Engineer: Let's start at Glu14 on the target, an acidic residue in a helix that the starting binder meets with two arginines. What is the target, and what surrounds that residue?

Analyst: The target is ATP synthase subunit delta from Eubacteriales, possibly just one domain of it; in the whole enzyme, this subunit helps join the catalytic head to the membrane part. The site is made of helices. Glu14 sits among other acids, Glu7, Glu18 and Asp19, with nonpolar residues such as Ala11, Leu12, Ala15 and Val78 close by. Everything we say about structure and effect is read from computed models of the complex, not from measurements.

Engineer: Here are the two chains we begin with.
Target: MTNVGREYAIALFEAAYEDGSLDAVREDLTEIRKLLKKEPDYISFLMNPGIPKEERLDSLSEAFEDNVEDLLYSFLAVMATNNHMNEFFTAAKEFEKMYEDYKKISFAVITSAVKLTDEEKRKIVTRLRKVTGKAISPIYKVDESIIGGITVTCDGKFFDGSVVRNLKNIKEVIS
Starting binder: MELSEASYILFGRIYLRLQGDGDDEALEEFLSLSDEDRYEAAREFFEEYVEDNPEFARFFRRRR

Folding the sequences together gives this model.
């Protein structure tokens, strides 16, 4: 059985990740969670069928439109429009779980001038694991135009081929 | 109505995730599209949704 709050959380997490606003969205979501926990009557207001939906949505716009990340504001708007604000705390909880799991994994984009062999892939991942101290989720790309043979982007930090081979340099860049 | 590309994509993800129990084919097709095609598909879903939910359009009427 599908958990509605969880589906909202997955959608938000994946969209924020693609947008590059994941950290900002998480920060704003944490503040909204605190605010709504203190004001439980507000969620009841947003879900009250005796109040015209336009008035409920106008209230949400006045409270949040200019105060949170655009993506999170859009998220709240969709929840309110679908009458799913009762799922907000579930969604926030599931998003936080996904965010915490994401922080335990380093994502690496490994770009090479020529296709890497399986053995070369394993060596790169092993070196990255040692340097970062995290599990590595690699993505491999081929770009014949690059200089130096291999480039790596890991957790938003850039490494060239000489940096990957030199563990001292990698430690300095990451720290 | 003005939304960021990311907001349209978010809407499309929510829209498709809430349709149907356990049938992820439409969602998987949406996610497999190029960035441009996915954005366009999301805009189409949004426009259909606004036609059925006109109050939703007001919610995204931003200052500009």
């Amino acid at each position: 059985m599908t958990n509605v709050g969880r589906e909202y959380a997955i959608a938000l997490f994946e969209a924020a990740y693609e947008d590059g606003s994941l950290d900002a969205v998480r920060e704003d979501l944490t503040e909204i969670r605190k605010l709504l926990k203190k004001e439980p009557d507000y969620i009841s207001f947003l879900m009250n069928p005796g109040i015209p939906k336009e008035e409920r949505l106008d209230s949400l716009s006045e409270a949040f439109e200019d105060n949170v990340e655009d993506l999170l504001y859009s998220f709240l708007a969709v929840m309110a429009t679908n009458n799913h604000m009762n799922e907000f705390f579930t969604a926030a909880k599931e998003f936080e779980k996904m965010y915490e799991d994401y922080k335990k994994i380093s994502f690496a984009v490994i770009t090479s001038a020529v296709k890497l062999t399986d053995e070369e892939k394993r060596k790169i991942v092993t070196r990255l694991r040692k340097v970062t101290g995290k599990a590595i989720s690699p993505i491999y790309k081929v770009d014949e135009s690059i200089i130096g043979g291999i480039t790596v982007t890991c957790d938003g930090k850039f490494f060239d081929g000489s940096v990957v081979r030199n563990l001292k340099n990698i430690k300095e860049v990451i720290s | 109505m003005e939304l960021s590309e990311a907001s349209y994509i978010l809407f499309g993800r929510i829209y498709l995730r809430l349709q149907g129990d356990g049938d992820d084919e439409a969602l998987e097709e949406f996610l497999s599209l190029s960035d441009e095609d996915r954005y366009e598909a999301a805009r189409e879903f949004f426009e259909e949704y606004v036609e059925d939910n006109p109050e939703f359009a007001r919610f995204f009427r931003r200052r500009r």

Analyst: The binder is a small helical protein of 64 residues. Its helix 1 lies along the acidic stretch, with Leu10 on the target's Ala11, Leu12, Ala15, Leu71, Ser74 and Phe75. Its helix 4 brings Phe56, Phe59 and Phe60 to a greasier area around the target's Leu57, Ala77 and Val78. This is the first working design.

Engineer: Take binder Arg13, in helix 1. It lies on the target's Ala11, Glu14 and Ala15 and forms salt bridges with Glu14 and Glu18. What does Arg13→His do?

Analyst: The replacement is disfavored by the calculation, so Arg13 stays. The model gives no trustworthy position for His13. A likely reason is charge: histidine is mostly neutral near physiological pH and offers these acids less than arginine does.

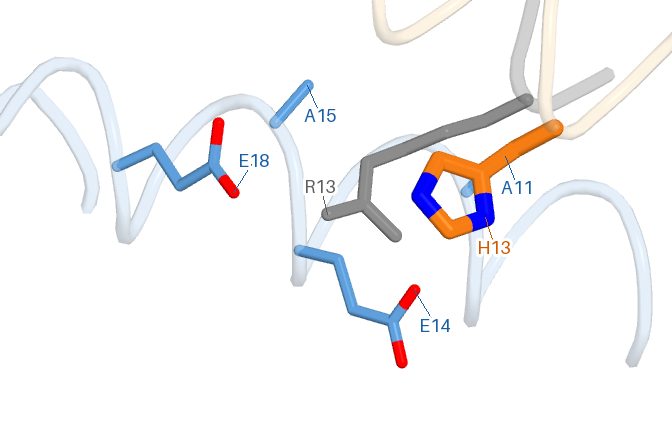
Close-up of Arg13→His, with the old side chain in gray, the new one in orange and the target's Ala11, Glu14, Ala15 and Glu18 in blue. In every panel, a dashed line is a polar contact in that particular model; the text counts only contacts that most of the models share.

Engineer: Now a paired design, Ser7→Met + Glu55→Trp. Ser7, in helix 1, hydrogen-bonds to the target's Ser74. Glu55, in helix 4, touches Lys53 and Leu57 and has a salt bridge with Lys53.

Analyst: The pair is predicted to be very harmful, and the working design is unchanged. Neither new side chain is placed reliably. Both replacements give up a polar or charged partner for a nonpolar side chain, which may be the trouble, but the design can't say which of them does the damage.

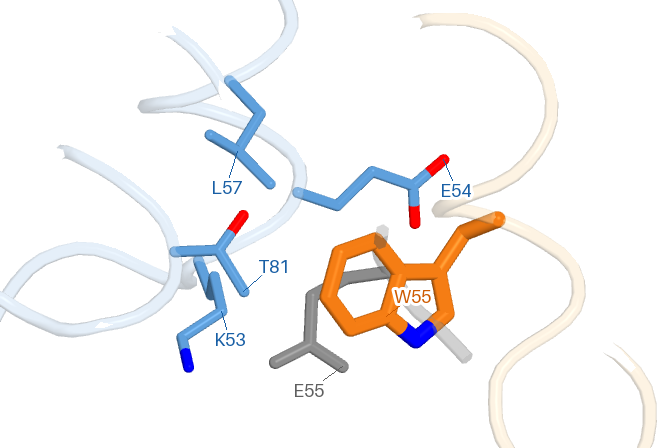
Close-up of Glu55→Trp beside the target's Lys53, Glu54, Leu57 and Thr81.

Engineer: What about Glu55 alone, as Glu55→Lys? That reverses the charge facing the target's Lys53.

Analyst: This design is expected to be a weaker binder, and Glu55 is kept. Lys55 rests against the target's Glu54 instead, and the bridge to Lys53 is gone. Nearby, binder Phe56 moves off Ala77 and Val78 toward Lys53 and Leu57, while Phe60 swaps Ser74 for Val78. Putting a positive side chain near Lys53 probably costs more than the contact with Glu54 returns.

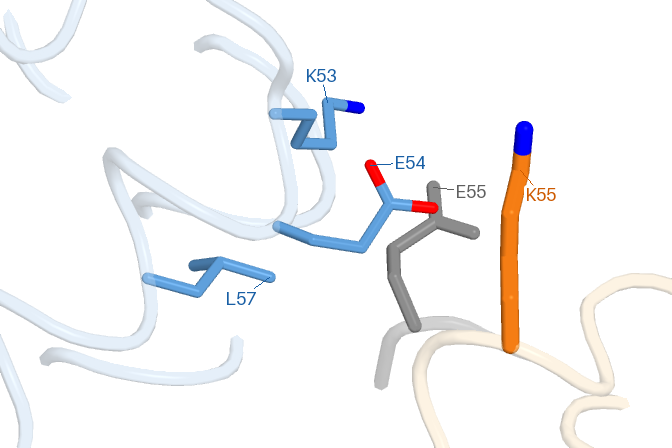
Close-up of Glu55→Lys with the target's Lys53, Glu54 and Leu57.

Engineer: Back to helix 1. Arg17 lies over the target's Glu7, Ile10 and Ala11, with salt bridges to Glu7 and Glu14. How does Arg17→Val fare?

Analyst: It is expected to reduce affinity, and the arginine remains. Val17 touches only Glu7 and, having no charge, can't replace either salt bridge, which is the probable cause. The model also loses Ser7's hydrogen bond to Ser74 and Arg13's bridge to Glu18, though binder Ile14 gains Ala11 and Leu18 gains Asn82.

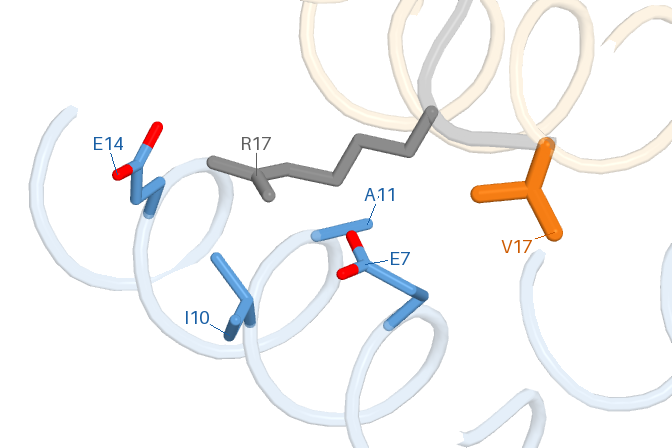
Close-up of Arg17→Val with the target's Glu7, Ile10, Ala11 and Glu14.

Engineer: Return to Arg13, still bridged to the target's Glu14 and Glu18. What if it becomes an acid, Arg13→Asp?

Analyst: The calculation disfavors this one too, so the working design stands. Asp13 touches Ala11 and brings a negative charge close to Glu14, where repulsion is the likely penalty. Around it, Leu10 loses Leu12 and Arg17 loses Ala11, while Ile14 picks up Ala11.

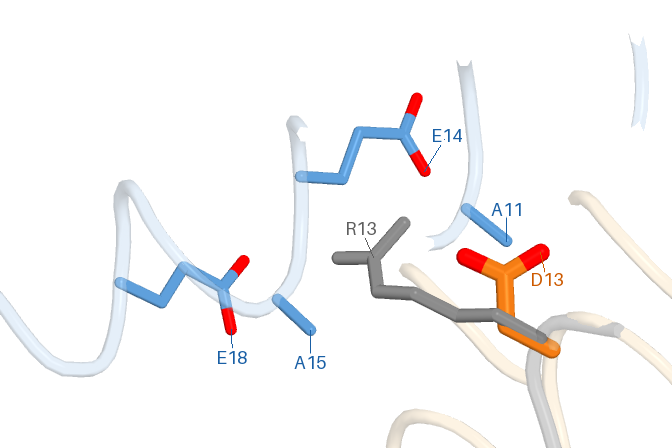
Close-up of Arg13→Asp with the target's Ala11, Glu14, Ala15 and Glu18.

Engineer: Leu18 comes near the end of helix 1, against the target's Tyr8. Consider Leu18→Ser.

Analyst: It is predicted to bind much more weakly, and Leu18 stays. Ser18 has no dependable position in the model. Serine is small and polar, so it probably can't supply the nonpolar surface that leucine lays on Tyr8.

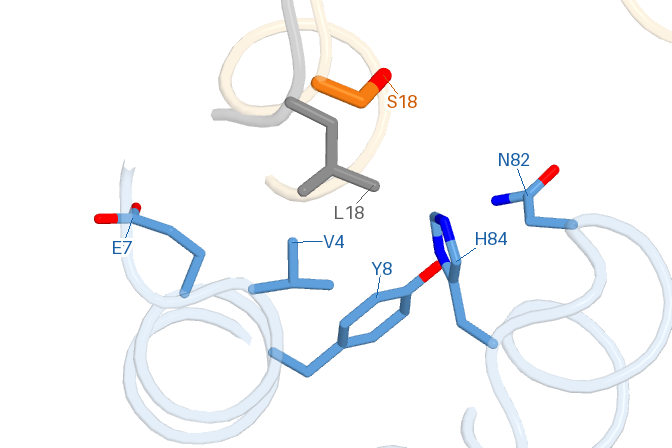
Close-up of Leu18→Ser with the target's Val4, Glu7, Tyr8, Asn82 and His84.

Engineer: Next, Phe59→Tyr + Arg62→Tyr. Phe59, in helix 4, is set among the target's Leu57, Leu60, Ser61, Tyr73 and Ala77, and its backbone hydrogen-bonds to Tyr73. Arg62, in the loop after it, has only a marginal contact with Glu65.

Analyst: Together they are predicted to be harmful and are not carried forward. Tyr59 now lies on Glu54, Leu57 and Asp58, with its side chain hydrogen-bonded to Asp58 and to the backbone of Glu54. Tyr62 finds no lasting partner. Tyrosine's added polar group may draw the ring away from the greasy residues, but with two replacements made at once, the blame can't be assigned.

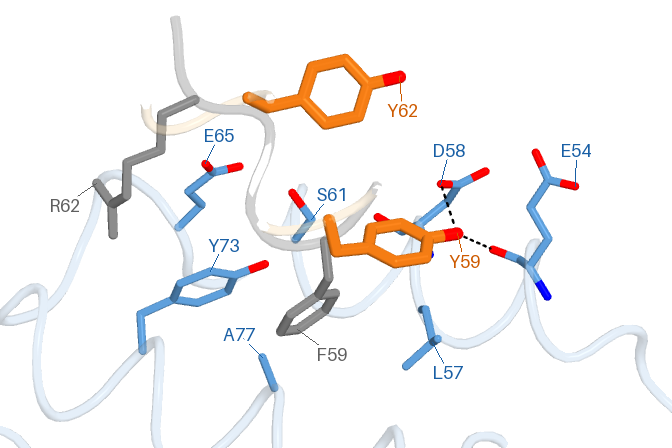
Close-up of Phe59→Tyr + Arg62→Tyr with the target's Glu54, Leu57, Asp58, Ser61, Glu65, Tyr73 and Ala77.

Engineer: Phe56, also in helix 4, covers the target's Ala77, Val78 and Thr81. What happens with Phe56→Val?

Analyst: It is predicted to be harmless, about level with the working design, which therefore stays as it is. Val56 touches Leu57 and Thr81. Glu55 loses Lys53 and Leu57, while Phe59 reaches Glu54 and Asp58 and Phe60 reaches Val78. Valine is smaller but still nonpolar, which may be why the exchange is tolerated.

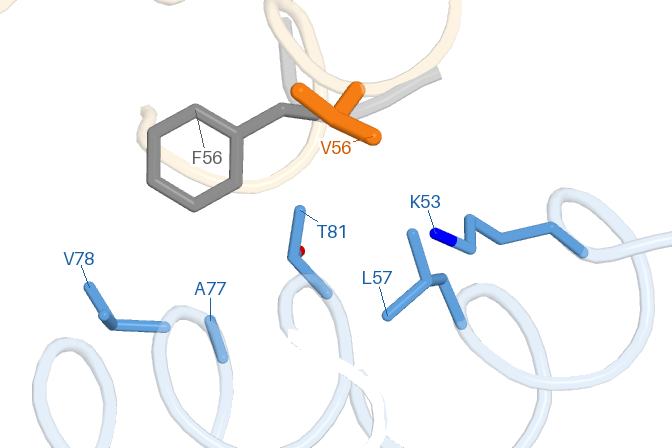
Close-up of Phe56→Val with the target's Lys53, Leu57, Ala77, Val78 and Thr81.

Engineer: Another pair: Leu3→Glu + Leu18→Arg. Leu3, in the loop before helix 1, only grazes Ser74, and Leu18 still covers Tyr8.

Analyst: The pair is disfavored by the calculation, and both leucines remain. Neither new side chain can be placed with confidence. Each replacement puts a charge where there was a nonpolar side chain, and at position 18 that probably suits Tyr8 poorly, though the separate effects are unknown.

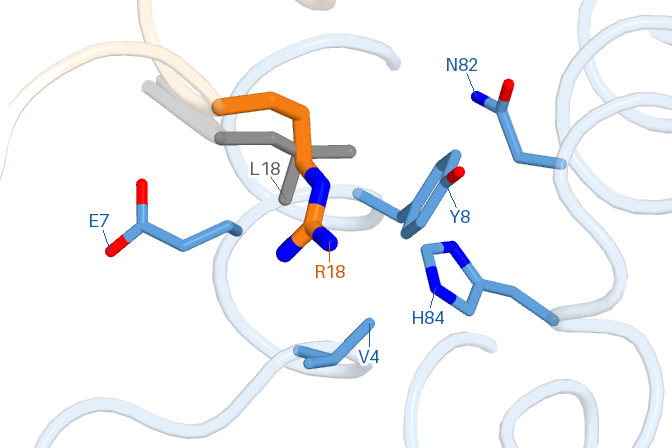
Close-up of Leu18→Arg with the target's Val4, Glu7, Tyr8, Asn82 and His84.

Engineer: Then Leu18→Ile + Arg38→Lys. Arg38, in helix 3, has a slight contact with the target's Glu18.

Analyst: This pair is expected to enhance affinity, and it becomes the working design. Ile18 keeps the contact with Tyr8, and Lys38 forms a salt bridge with Glu18. Elsewhere, Arg58 loses its contact and salt bridge with Glu54, and Phe59 loses Ser61. The new bridge between opposite charges is a plausible source of the gain, but the pair doesn't separate it from the effect of isoleucine.

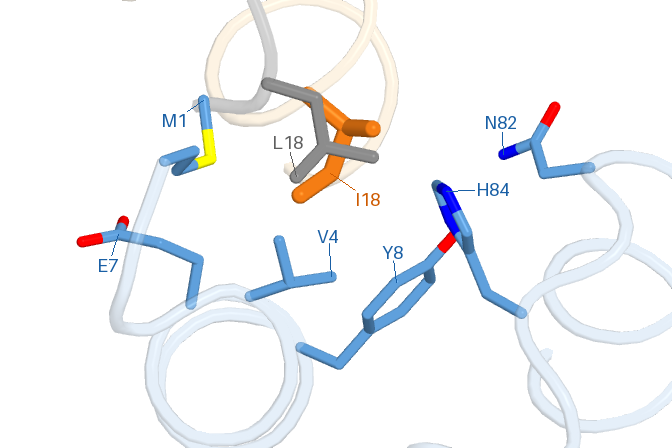
Close-up of Leu18→Ile with the target's Met1, Val4, Glu7, Tyr8, Asn82 and His84.

Engineer: On this new background, Phe59 touches the target's Leu57, Leu60, Tyr73 and Ala77. What does Phe59→His do?

Analyst: The calculation sees no real difference, so phenylalanine is kept. His59 holds on to Leu57 and hydrogen-bonds to Tyr73, and Arg58 regains its salt bridge with Glu54. Those polar contacts may make up for the lost nonpolar ones.

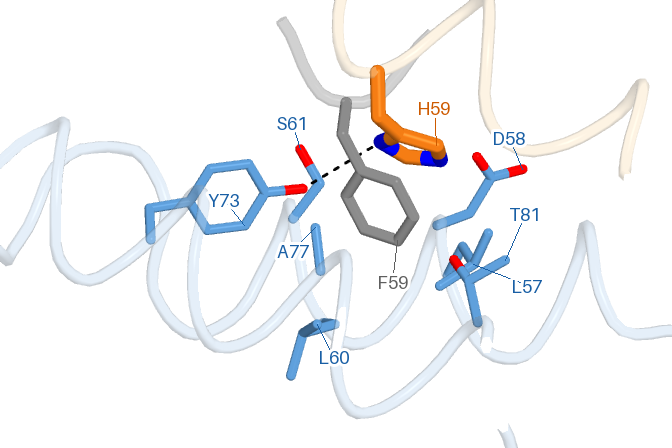
Close-up of Phe59→His with the target's Leu57, Asp58, Leu60, Ser61, Tyr73, Ala77 and Thr81.

Engineer: Phe56 again, over Ala77, Val78 and Thr81, this time as Phe56→Ser.

Analyst: That design is predicted to bind more weakly, and Phe56 stays. Ser56 reaches only Thr81. Phe59 gains Ser61, and Phe60 gains Ala77 and Val78, but this doesn't rescue the design. A small polar side chain probably leaves too little nonpolar cover here.

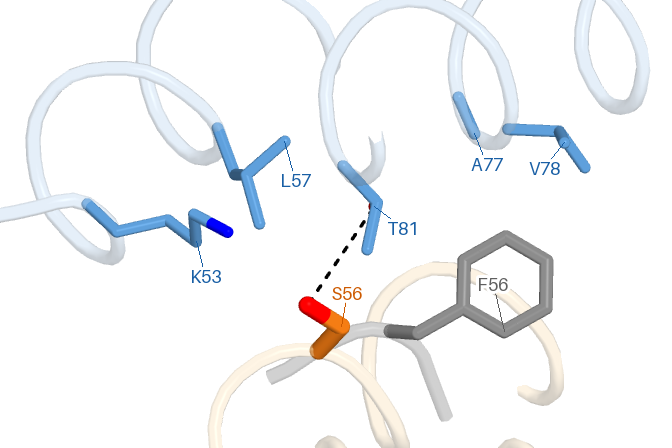
Close-up of Phe56→Ser with the target's Lys53, Leu57, Ala77, Val78 and Thr81.

Engineer: And Phe56→Leu, which keeps the position nonpolar but gives up the aromatic ring?

Analyst: Leucine is favored by the calculation and enters the working design. In the model Leu56 touches Ala77 but no longer Val78 or Thr81, so the contacts don't explain the gain. Leucine does at least keep the position nonpolar, as valine did without loss.

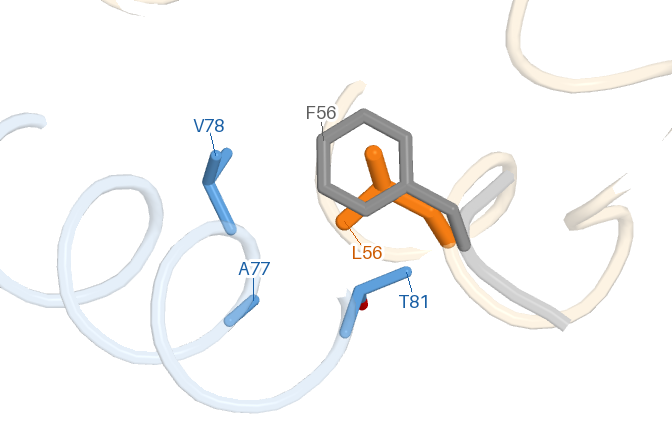
Close-up of Phe56→Leu with the target's Ala77, Val78 and Thr81.

Engineer: Two replacements in helix 1 now, Ala6→Val + Leu10→Gln. Ala6 lies against the target's Asp19, and Leu10 against Ala11, Leu12, Ala15, Leu71 and Phe75.

Analyst: The combination is strongly disfavored, so Ala6 and Leu10 both stay. The model gives neither new residue a reliable position. Polar glutamine is probably a poor match for Leu10's nonpolar surroundings, but Val6 may contribute as well.

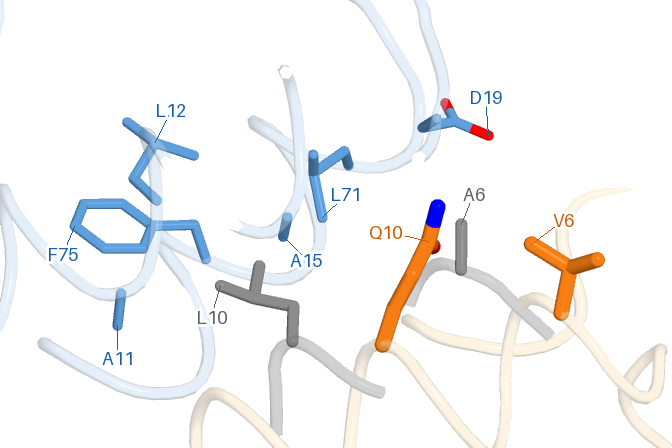
Close-up of Ala6→Val + Leu10→Gln with the target's Ala11, Leu12, Ala15, Asp19, Leu71 and Phe75.

Engineer: Leu31, in helix 2, lies at the edge with a faint contact to Glu14. What about Leu31→Lys?

Analyst: This design is expected to be a stronger binder, and it is the new working design. Lys31 forms a salt bridge with the target's Glu14. The attraction between opposite charges is the likely reason, and here a single replacement stands alone.

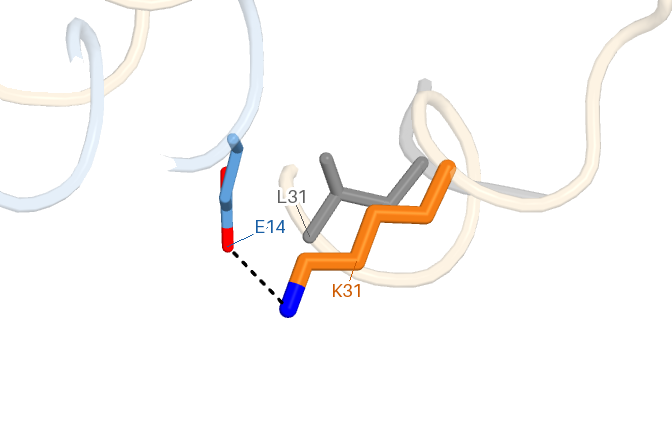
Close-up of Leu31→Lys with the target's Glu14.

Engineer: With Lys31 also at Glu14, does Arg13 still matter? Try Arg13→Leu; the arginine still bridges Glu14 and Glu18.

Analyst: The leucine is predicted to be harmful, and Arg13 is retained. Leu13 keeps Ala11 and Ala15 but forms no salt bridge. Nonpolar contact alone probably doesn't repay the lost charge.

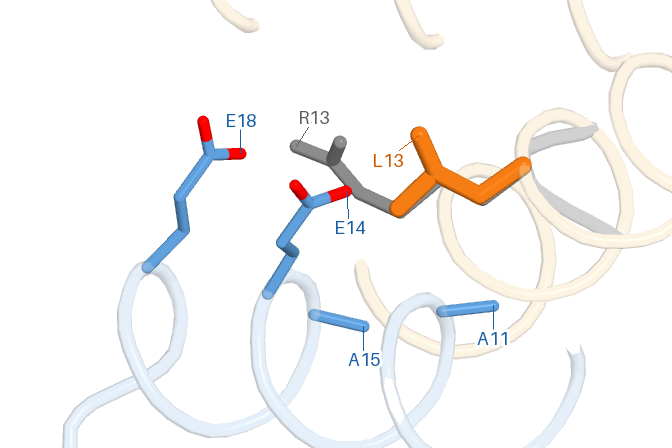
Close-up of Arg13→Leu with the target's Ala11, Glu14, Ala15 and Glu18.

Engineer: The same replacement with a partner: Arg13→Leu + Asp35→Pro. Asp35, in helix 3, places a negative charge near the target's Glu18.

Analyst: The pair is also expected to reduce affinity, and the working design holds. Leu13 touches Ala11, Glu14 and Ala15, while Pro35 makes only a weak contact with Glu18. Arg17 gains Ala11, Ile18 gains Glu7 and Phe59 gains Ser61, but Arg58 loses its contact with Glu54. Losing Arg13's charge probably hurts here too; what proline does by itself remains unknown.

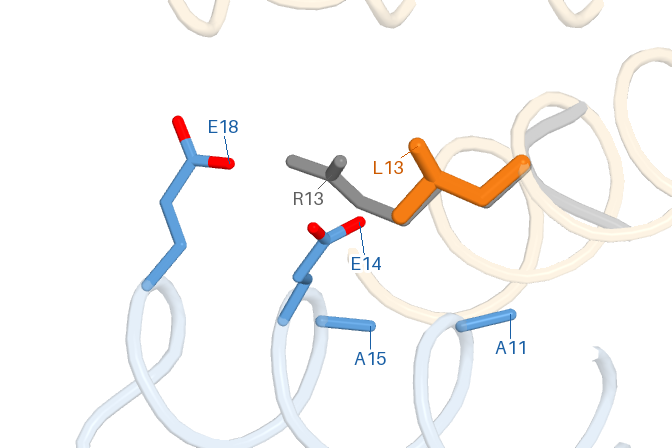
Close-up of Arg13→Leu from the paired design, with the target's Ala11, Glu14, Ala15 and Glu18.

Engineer: Ser7 now has only light contact with the target's Asp70, Leu71 and Ser74. What about Ser7→Glu?

Analyst: It comes out roughly even with the working design, so serine stays. Glu7 of the binder lies on Asp70, Leu71 and Ser74 and hydrogen-bonds to Ser74, but its negative charge sits close to Asp70. That repulsion may cancel the benefit of the longer side chain. Farther away, Arg62 bridges Glu54, Arg63 reaches Tyr73 and Arg17 reaches Ala11, while Leu56 and Phe60 lose Val78 and Arg58 loses Glu54.

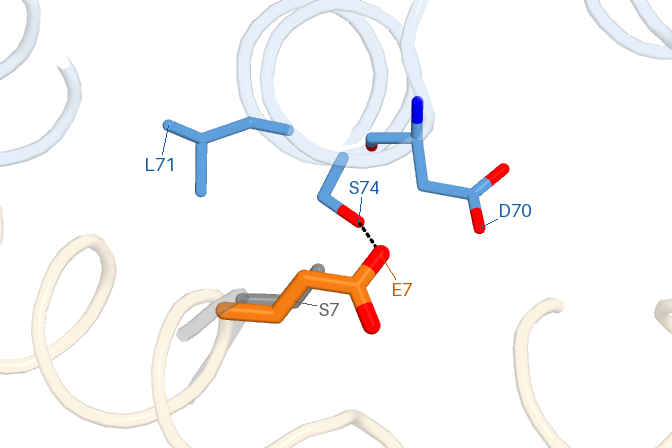
Close-up of Ser7→Glu with the target's Asp70, Leu71 and Ser74.

Engineer: So where does the working design end up?

Analyst: The best design carries Leu18→Ile, Leu31→Lys, Arg38→Lys and Phe56→Leu, and it is predicted to bind far more tightly than the starting one.
Final binder: MELSEASYILFGRIYLRIQGDGDDEALEEFKSLSDEDKYEAAREFFEEYVEDNPELARFFRRRR

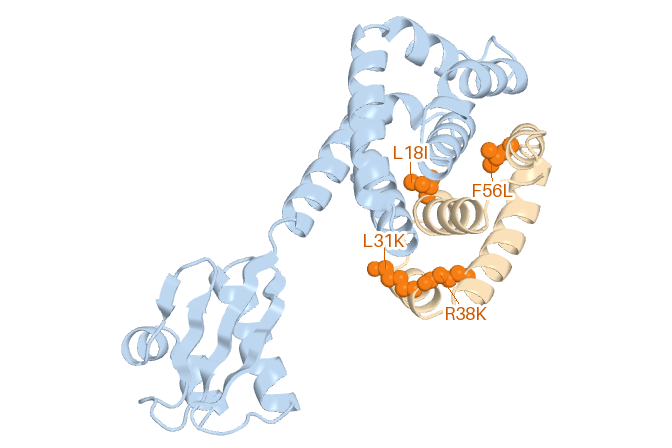
The whole final complex, with the target in pale blue, the binder in pale orange and the side chains that differ from the start as orange spheres.

Engineer: What does this target want from a binder?

Analyst: Above all, the predictions favor positive charge facing its acids. Arg13 serves Glu14 and Glu18, and histidine, aspartate and leucine are all disfavored in its place. Arg17 serves Glu7 and Glu14, and valine is a poor substitute. Lys31 adds a bridge to Glu14 with a clear predicted benefit. Lys38 does the same at Glu18, although its share of the gain can't be separated from that of Ile18.

Engineer: And the nonpolar positions?

Analyst: Position 18 wants a nonpolar side chain against Tyr8: leucine and isoleucine fit, serine is very harmful, and arginine fails in a pair. Position 56 favors leucine, accepts valine in place of phenylalanine, and suffers with serine. Leu10 is best left nonpolar, though the evidence against glutamine comes from a pair. At position 59, phenylalanine works and histidine is tolerated, while tyrosine is in doubt because it was paired with another replacement.

Engineer: What should a designer avoid?

Analyst: Avoid negative or uncharged side chains opposite Glu14 and Glu18, and a positive one at position 55, near the target's Lys53. Be wary of a negative charge at position 7, beside Asp70, where glutamate brings no predicted gain. All of this is what the models favor; whether any of these designs really binds is still unknown.